# Nanobody substitutions against a cysteine-rich VLP domain-containing protein

Target, from an Oscillospiraceae cysteine-rich VLP domain-containing protein: MEFTEYIKIKQRMVKYNLKMRACMEDCGECAFHTQNNGLKCHCSDVELIDPELAENIVRQWAKEHPAKTYAQDFLSKFPKAPKDNYGTPAACRKTIYGGSCIDNADCEDCWNEPMEEDPAHE

Starting nanobody (VHH): DVQLVESGGGLVQPGGSLRLSCAASGRTSSIAQMGWFRQAPGKEREFIGAIFWENGLAYYALSEKGRFTISRDNSKNTLYLQMNSLRPEDTAVYYCAARQGSGFGEDKMDYWGQGTLVTVSS

Folding the sequences together gives this model.
């Protein structure tokens, strides 16, 4: 797993808030918390003590919590929006969110692209 | 809907070895991690180590000094604990546990076995 990928998944996992400079997830629910990491060390020490464990914690969490797609975000906000027979929004992803699709993707693939999730700034 | 059954406990002399087994049955496809805990008389239950089921990565409590090895047989849905150079302090009930997600804290285990007694005495 690449380092920036690891950090982005971990930021999502702990609900890291850039303005508060703190994790917003309940520590009791966090896999890195002292009581949950198996090592009984401080959560900030897991990566330095056992980097392979840290990577597997984050990897397993990511498998259970895939990144939200543009389609999922759009339909959560507009649940009655028109859809095709495969559940793809009839609107154009580029019109709603801007940007471009990867390499001439069709509408289904364009809508199923993962959204880049940034830590909260509130 | 997952059952865990430990076996292989018993009486052993100091310096001896034992191999514990934990057979998982039922809806095992959702298990992400399995591991071992132990509880000596009058003491808190303590984590020994665990294994990520998908890739077989084992990790151990920091207090573990390399006498114990965790392995699995994926085809039999069976977890193993090989214990070598046993000491009277290793006398405890040994528990198998399973987790459907990240982290392996005692409060986060989804399933527990009944335990198997290991007695190390001369």
């Amino acid at each position: 797993m690449e380092f920036t990928e690891y950090i982005k998944i971990k930021q999502r996992m702990v609900k890291y808030n850039l303005k508060m400079r703190a994790c917003m997830e309940d520590c009791g629910e966090c896999a890195f918390h002292t009581q949950n990491n198996g090592l009984k060390c401080h959560c900030s020490d897991v990566e330095l003590i056992d980097p392979e464990l840290a990577e597997n914690i984050v990897r397993q969490w990511a498998k259970e919590h895939p990144a939200k797609t543009y389609a999922q975000d759009f339909l959560s906000k507009f649940p009655k929006a028109p859809k095709d027979n495969y559940g793809t929004p009839a609107a154009c992803r580029k019109t709603i969110y801007g940007g471009s699709c990867i390499d001439n993707a069709d509408c289904e693939d364009c809508w199923n692209e993962p959204m880049e999730e940034d830590p909260a700034h509130e | 809907d997952v059952q865990l059954v430990e076996s292989g406990g018993g009486l052993v002399q100091p310096g001896g070895s034992l191999r514990l087994s934990c057979a998982a049955s039922g809806r095992t496809s959702s298990i992400a991690q399995m591991g071992w805990f132990r509880q000596a008389p009058g003491k808190e239950r303590e984590f020994i180590g665990a294994i990520f089921w998908e890739n077989g990565l084992a990790y151990y409590a920091l207090s573990e000094k390399g006498r114990f090895t965790i392995s699995r047989d994926n085809s039999k849905n069976t977890l193993y604990l090989q214990m070598n150079s046993l000491r009277p302090e290793d006398t405890a009930v040994y528990y198998c546990a399973a987790r459907q997600g990240s982290g392996f804290g005692e409060d986060k285990m989804d399933y527990w076995g009944q335990g198997t007694l290991v007695t190390v005495s001369s």

The site comprised a helical face of the target, from I49 to E64, and a neighbouring, mostly looped stretch from G28 to C41. The starting nanobody placed CDR2 against the helical face, while CDR3 reached both regions and framework residues F47 and L62 rested on the loop. Numbering is sequential along each chain and follows no antibody scheme. All structures and outcomes were predicted computationally, and none was verified by experiment.

## Step 1: F104L

With F104L in CDR3, the nanobody was expected to be a weaker binder than the starting design, which remained the current lead. F104 had formed a backbone-to-backbone hydrogen bond with target N36, and the variant could not be placed reliably. Leucine has the same backbone, so the aromatic ring may have helped to position this segment.

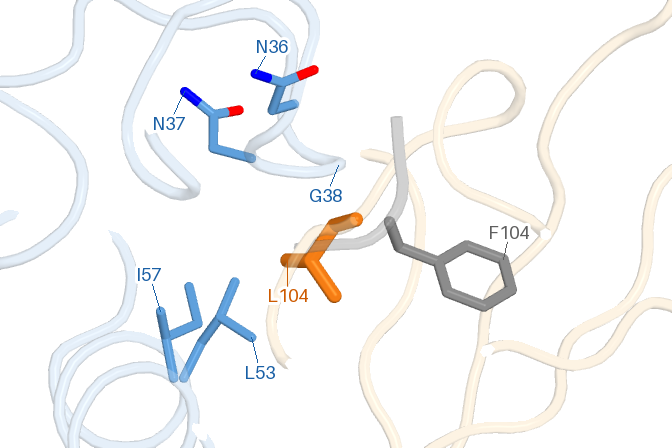
F104L beside target N36, G38, L53 and I57, with the old side chain gray, the new one orange and target residues blue. Here and below, any dashes link polar atoms that lie close in one sampled model; the text goes by what most predictions agree on, which may be fewer bonds.

## Step 2: K108V

K108V in CDR3 was expected to leave binding about the same and was not kept. Lysine had made a salt bridge with target E29, hydrogen-bonded to the G28 backbone and packed against N36, whereas valine only grazed N36. Those polar contacts may have contributed little, as is common where water competes for them.

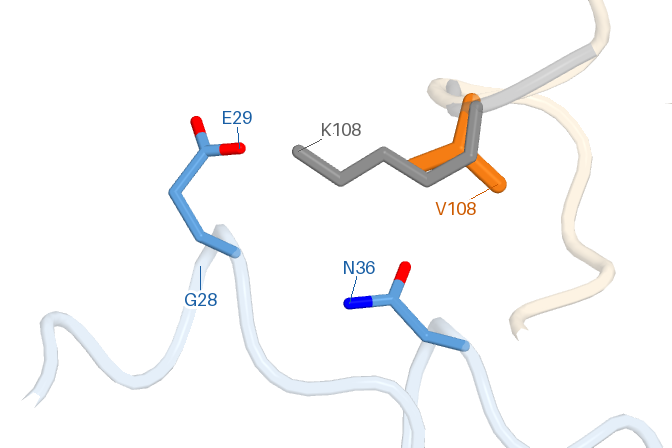
K108V with target G28, E29 and N36.

## Step 3: F52Y and N55I

Together, F52Y and N55I in CDR2 were expected to give a weaker binder and were dropped. Binder F52 had packed against target L53, N56 and I57, and binder N55 had hydrogen-bonded to target N56. No dependable binding geometry emerged. Either a new hydroxyl near nonpolar residues or the loss of the amide could have been responsible.

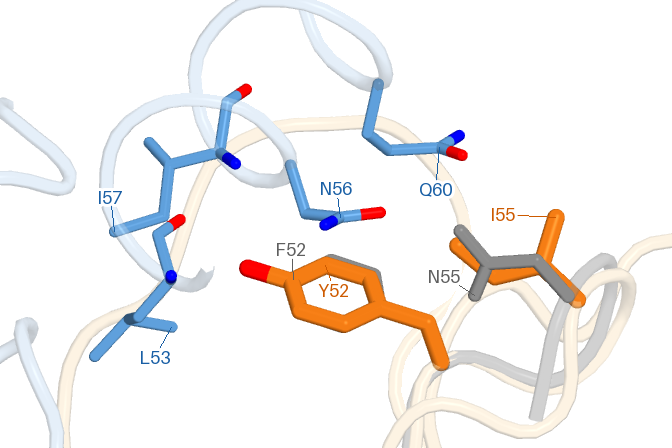
F52Y and N55I laid onto the earlier design's pose, with target L53, N56, I57 and Q60.

## Step 4: G101P

The CDR3 variant G101P was expected to be a weaker binder and was set aside. Glycine had only brushed target Q60 and E64, and the variant's position on the target was uncertain. Proline restricts the backbone and may have disfavored the bound shape of the loop.

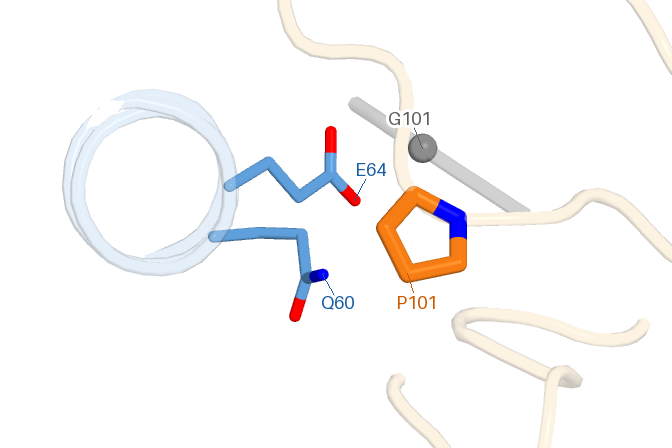
G101P laid onto the earlier design's pose, with target Q60 and E64.

## Step 5: F52S and Q100Y

Combining F52S in CDR2 with Q100Y in CDR3 was expected to yield a weaker binder, so neither was retained. F52 had covered target L53, N56 and I57, while Q100 had scarcely reached target Q60 and E64. Loss of the phenyl ring was a plausible cause, but the variant had no reliable pose and neither substitution was tested alone.

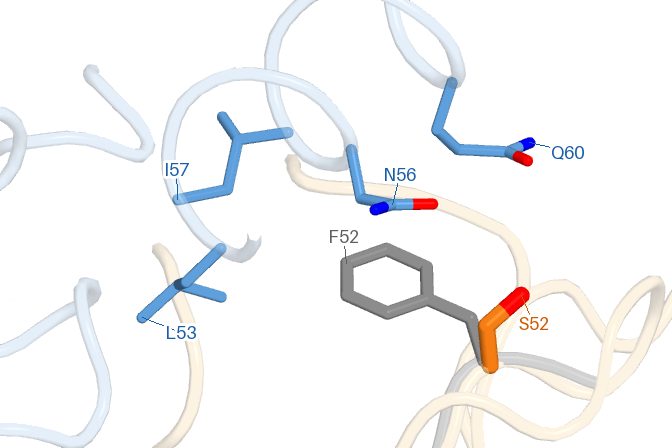
F52S laid onto the earlier design's pose, with target L53, N56, I57 and Q60.

## Step 6: E54W

The E54W variant was expected to bind about as well as the current lead and did not replace it. In CDR2, E54 had formed a salt bridge with target K63, which tryptophan cannot make. The bridge therefore seemed dispensable, although the complex was too uncertain to show whether tryptophan compensated.

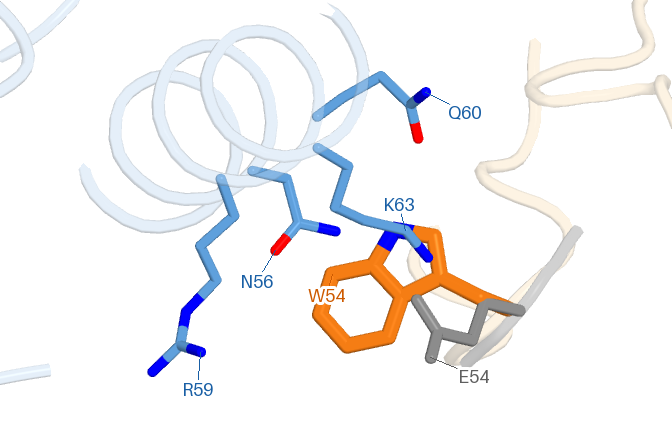
E54W with target N56, R59, Q60 and K63.

## Step 7: S102V

With S102V in CDR3, the nanobody was expected to be a stronger binder and became the current lead. Serine had packed only against target I57, whereas valine also reached A31, Q60 and W61. Its branched, nonpolar side chain probably suited this largely hydrophobic patch better than a small side chain ending in a hydroxyl.

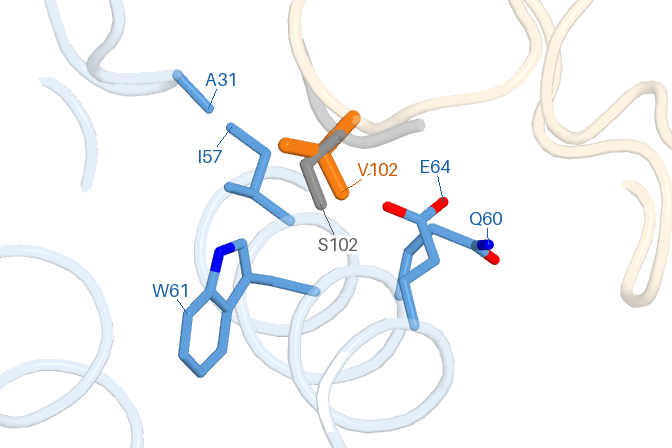
S102V with target A31, I57, Q60, W61 and E64.

## Step 8: G105M

Adding G105M in CDR3 was expected to give a comparable binder, and the current lead stood. Methionine packed against target Q35 and N36, which glycine had only skimmed, and binder V102 gained a backbone hydrogen bond to target E64. However, binder F52 lost its packing on target I57, and binder K108 lost its bond to target G28. The gains and losses may have cancelled.

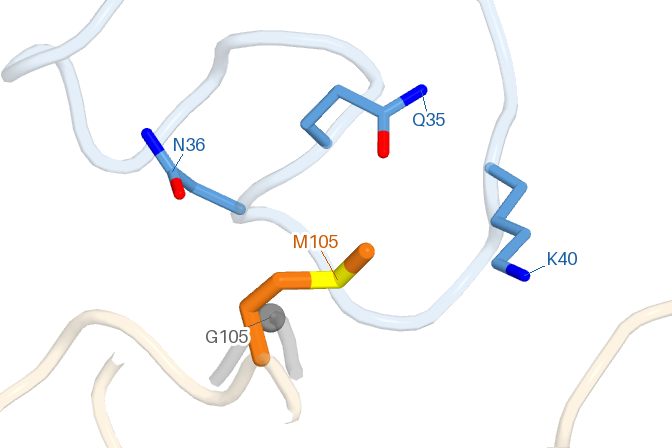
G105M with target Q35, N36 and K40.

## Step 9: A32Q

A32Q in CDR1 was expected to produce a weaker binder and was not kept. Alanine had rested against target Q60. Glutamine instead packed against and hydrogen-bonded to target E64, while binder E54 gained a hydrogen bond to target Q60. These added bonds did not explain the decline; a small side chain may simply have fitted better.

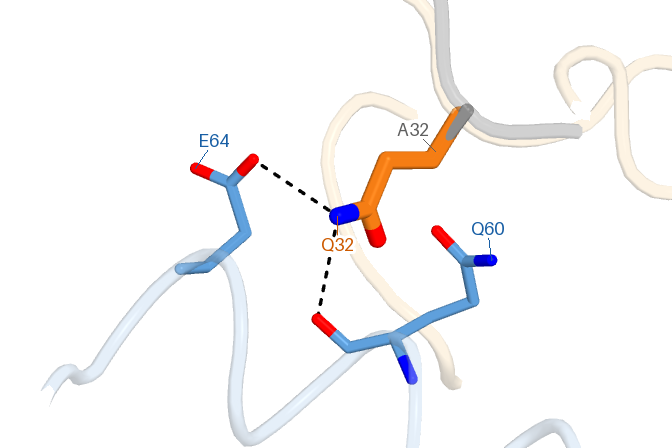
A32Q with target Q60 and E64.

## Step 10: V102T

The V102T variant was expected to be a weaker binder, so valine stayed. Threonine preserved the packing on target Q60 and W61 but lost target A31 and I57. Because the two side chains have nearly the same shape, the result suggested that this patch favored a methyl group over a hydroxyl, which is costly to remove from water.

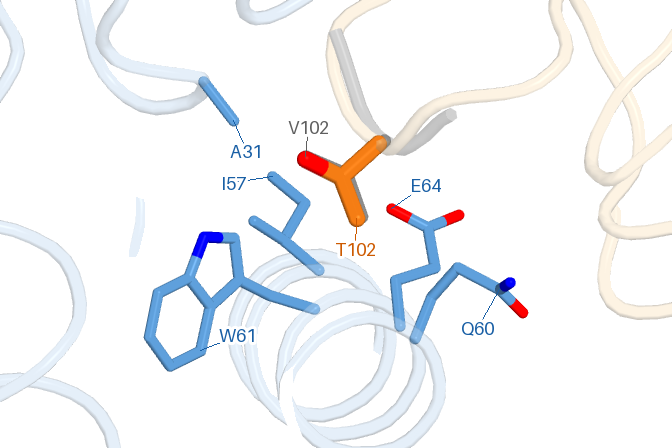
V102T with target A31, I57, Q60, W61 and E64.

## Step 11: L57I and Q100N

L57I in CDR2 and Q100N in CDR3 were together expected to give a stronger binder, and both joined S102V in the current lead. Binder I57 packed against target E52 and N56 as leucine had, and binder N100, like glutamine, hardly met target E64. Elsewhere, binder V102 gained a backbone hydrogen bond to target E64. A subtle shift of CDR3 may have helped, but neither substitution could be credited individually.

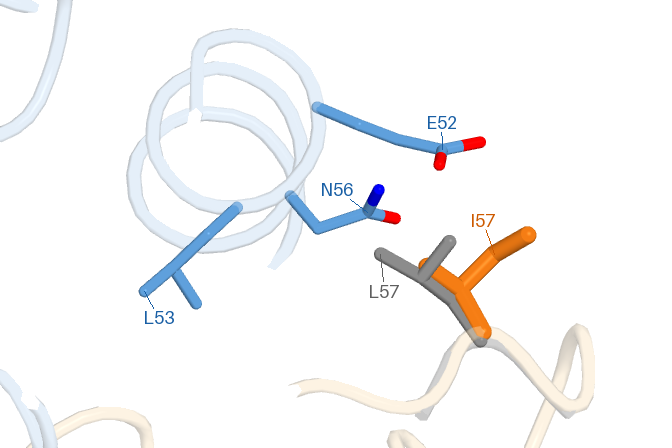
Binder L57I with target E52, L53 and N56.

## Step 12: G103R

The CDR3 variant G103R was expected to be a stronger binder and was carried forward. Glycine had made only marginal contact with target A31 and N36. Arginine packed against both and against target E29, with which it formed a salt bridge. Its length and positive charge appeared well matched to this acidic part of the site.

Binder F104 also gained packing on target G38, and binder K108 gained hydrogen bonds to target N36 and the Q35 backbone, while binder L62 lost its packing on target I49.

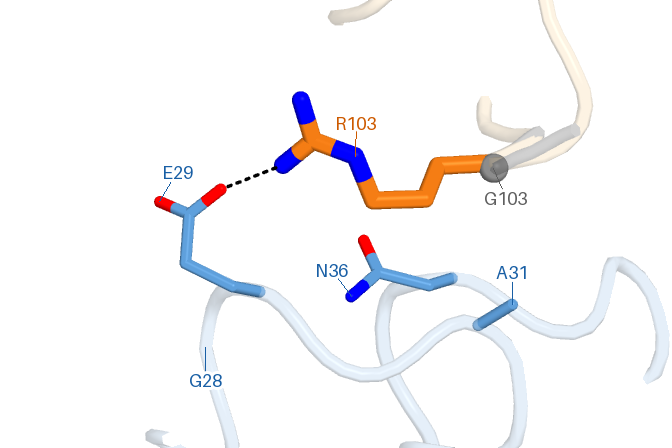
G103R with target G28, E29, A31 and N36.

## Step 13: Y59A

With Y59A in CDR2, the nanobody was expected to be a much weaker binder, and tyrosine was retained. Y59 had lain against target L53, and the alanine variant could not be positioned with confidence. The large ring probably supplied hydrophobic coverage that a methyl group could not.

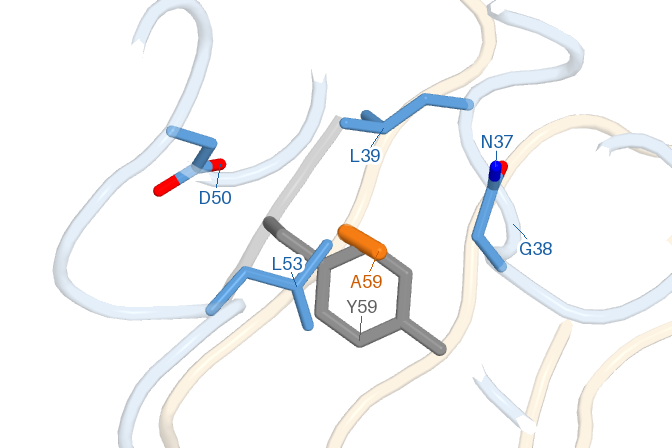
Y59A with target N37, G38, L39, D50 and L53.

## Step 14: G101D

G101D was expected to make little difference to binding and was not adopted. Where glycine had lightly touched target E64, aspartate put a like charge near it, and binder F104 lost its packing on target G38. The tolerance of aspartate, but not proline, suggested that backbone freedom mattered more here than charge.

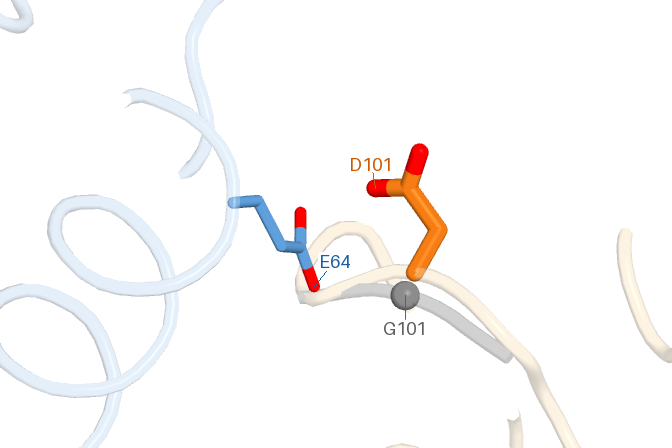
G101D with target E64.

## Step 15: V102A

The V102A variant was expected to be a far weaker binder and was discarded. Alanine still packed against target I57, Q60 and W61 and kept the backbone hydrogen bond to E64, but no longer packed on A31 or E64. Binder I57 also lost its packing on target N56, binder F104 its packing on target G38, and binder K108 its bond to target Q35. Underfilling this patch may have loosened the wider interface.

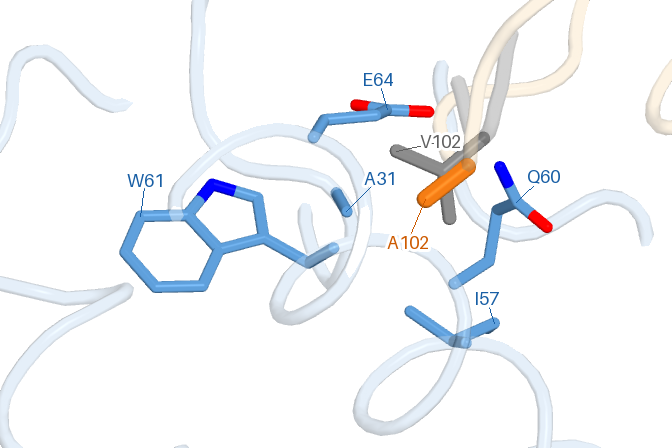
V102A with target A31, I57, Q60, W61 and E64.

## Step 16: I57V and V102T

Pairing I57V with V102T was expected to yield a weaker binder, leaving the current lead unchanged. Binder V57 maintained the packing on target E52 and N56. T102 packed against target I57, Q60 and W61 but lost A31 and both interactions with E64. Threonine had been unfavorable alone in step 10 and could account for the result, leaving the effect of I57V unresolved.

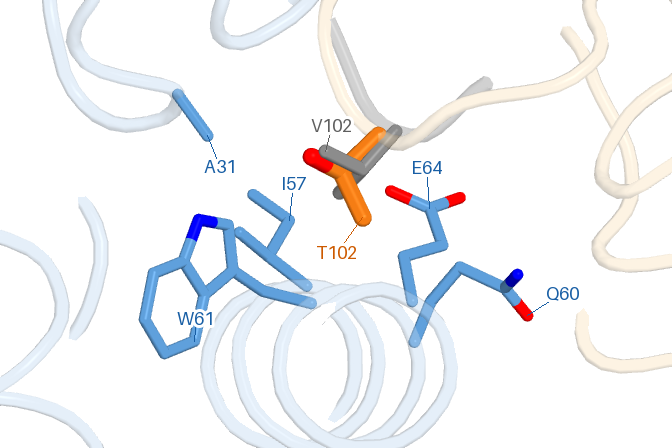
V102T with target A31, I57, Q60, W61 and E64.

## The design with L57I, Q100N, S102V and G103R

The best design overall came from step 12. It was expected to be a much stronger binder than the starting nanobody, and its interface was predicted with moderate confidence.

Final nanobody: DVQLVESGGGLVQPGGSLRLSCAASGRTSSIAQMGWFRQAPGKEREFIGAIFWENGIAYYALSEKGRFTISRDNSKNTLYLQMNSLRPEDTAVYYCAARNGVRFGEDKMDYWGQGTLVTVSS

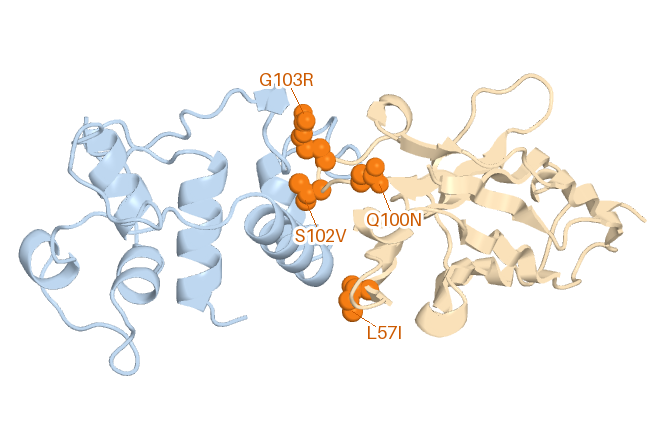
The whole final complex, with the target pale blue, the binder pale orange and side chains that differ from the start as orange spheres.

## What the predictions favored

The clearest preference was at binder position 102, where valine contacted target A31, I57, Q60, W61 and E64. The predictions favored this branched, nonpolar side chain over polar serine and threonine and over the smaller alanine. Next to it, they favored a long, positive residue at 103 that could reach target E29, and phenylalanine over leucine at 104, beside the target loop.

In CDR2, they favored a large aromatic residue at 59 against target L53. Paired substitutions gave less direct support for an aromatic F52 and a hydrogen-bonding N55, and for binder I57 together with N100 in CDR3.

Binder positions 54, 105 and 108 each tolerated the one replacement tried, without predicted benefit. The changes to avoid were, above all, alanine at 59 or 102, followed by a hydroxyl at 102, leucine at 104, proline at 101 and glutamine at 32. Extra hydrogen bonds did not by themselves ensure stronger predicted binding, which appeared to depend more on well-fitted nonpolar packing against the target's helical face.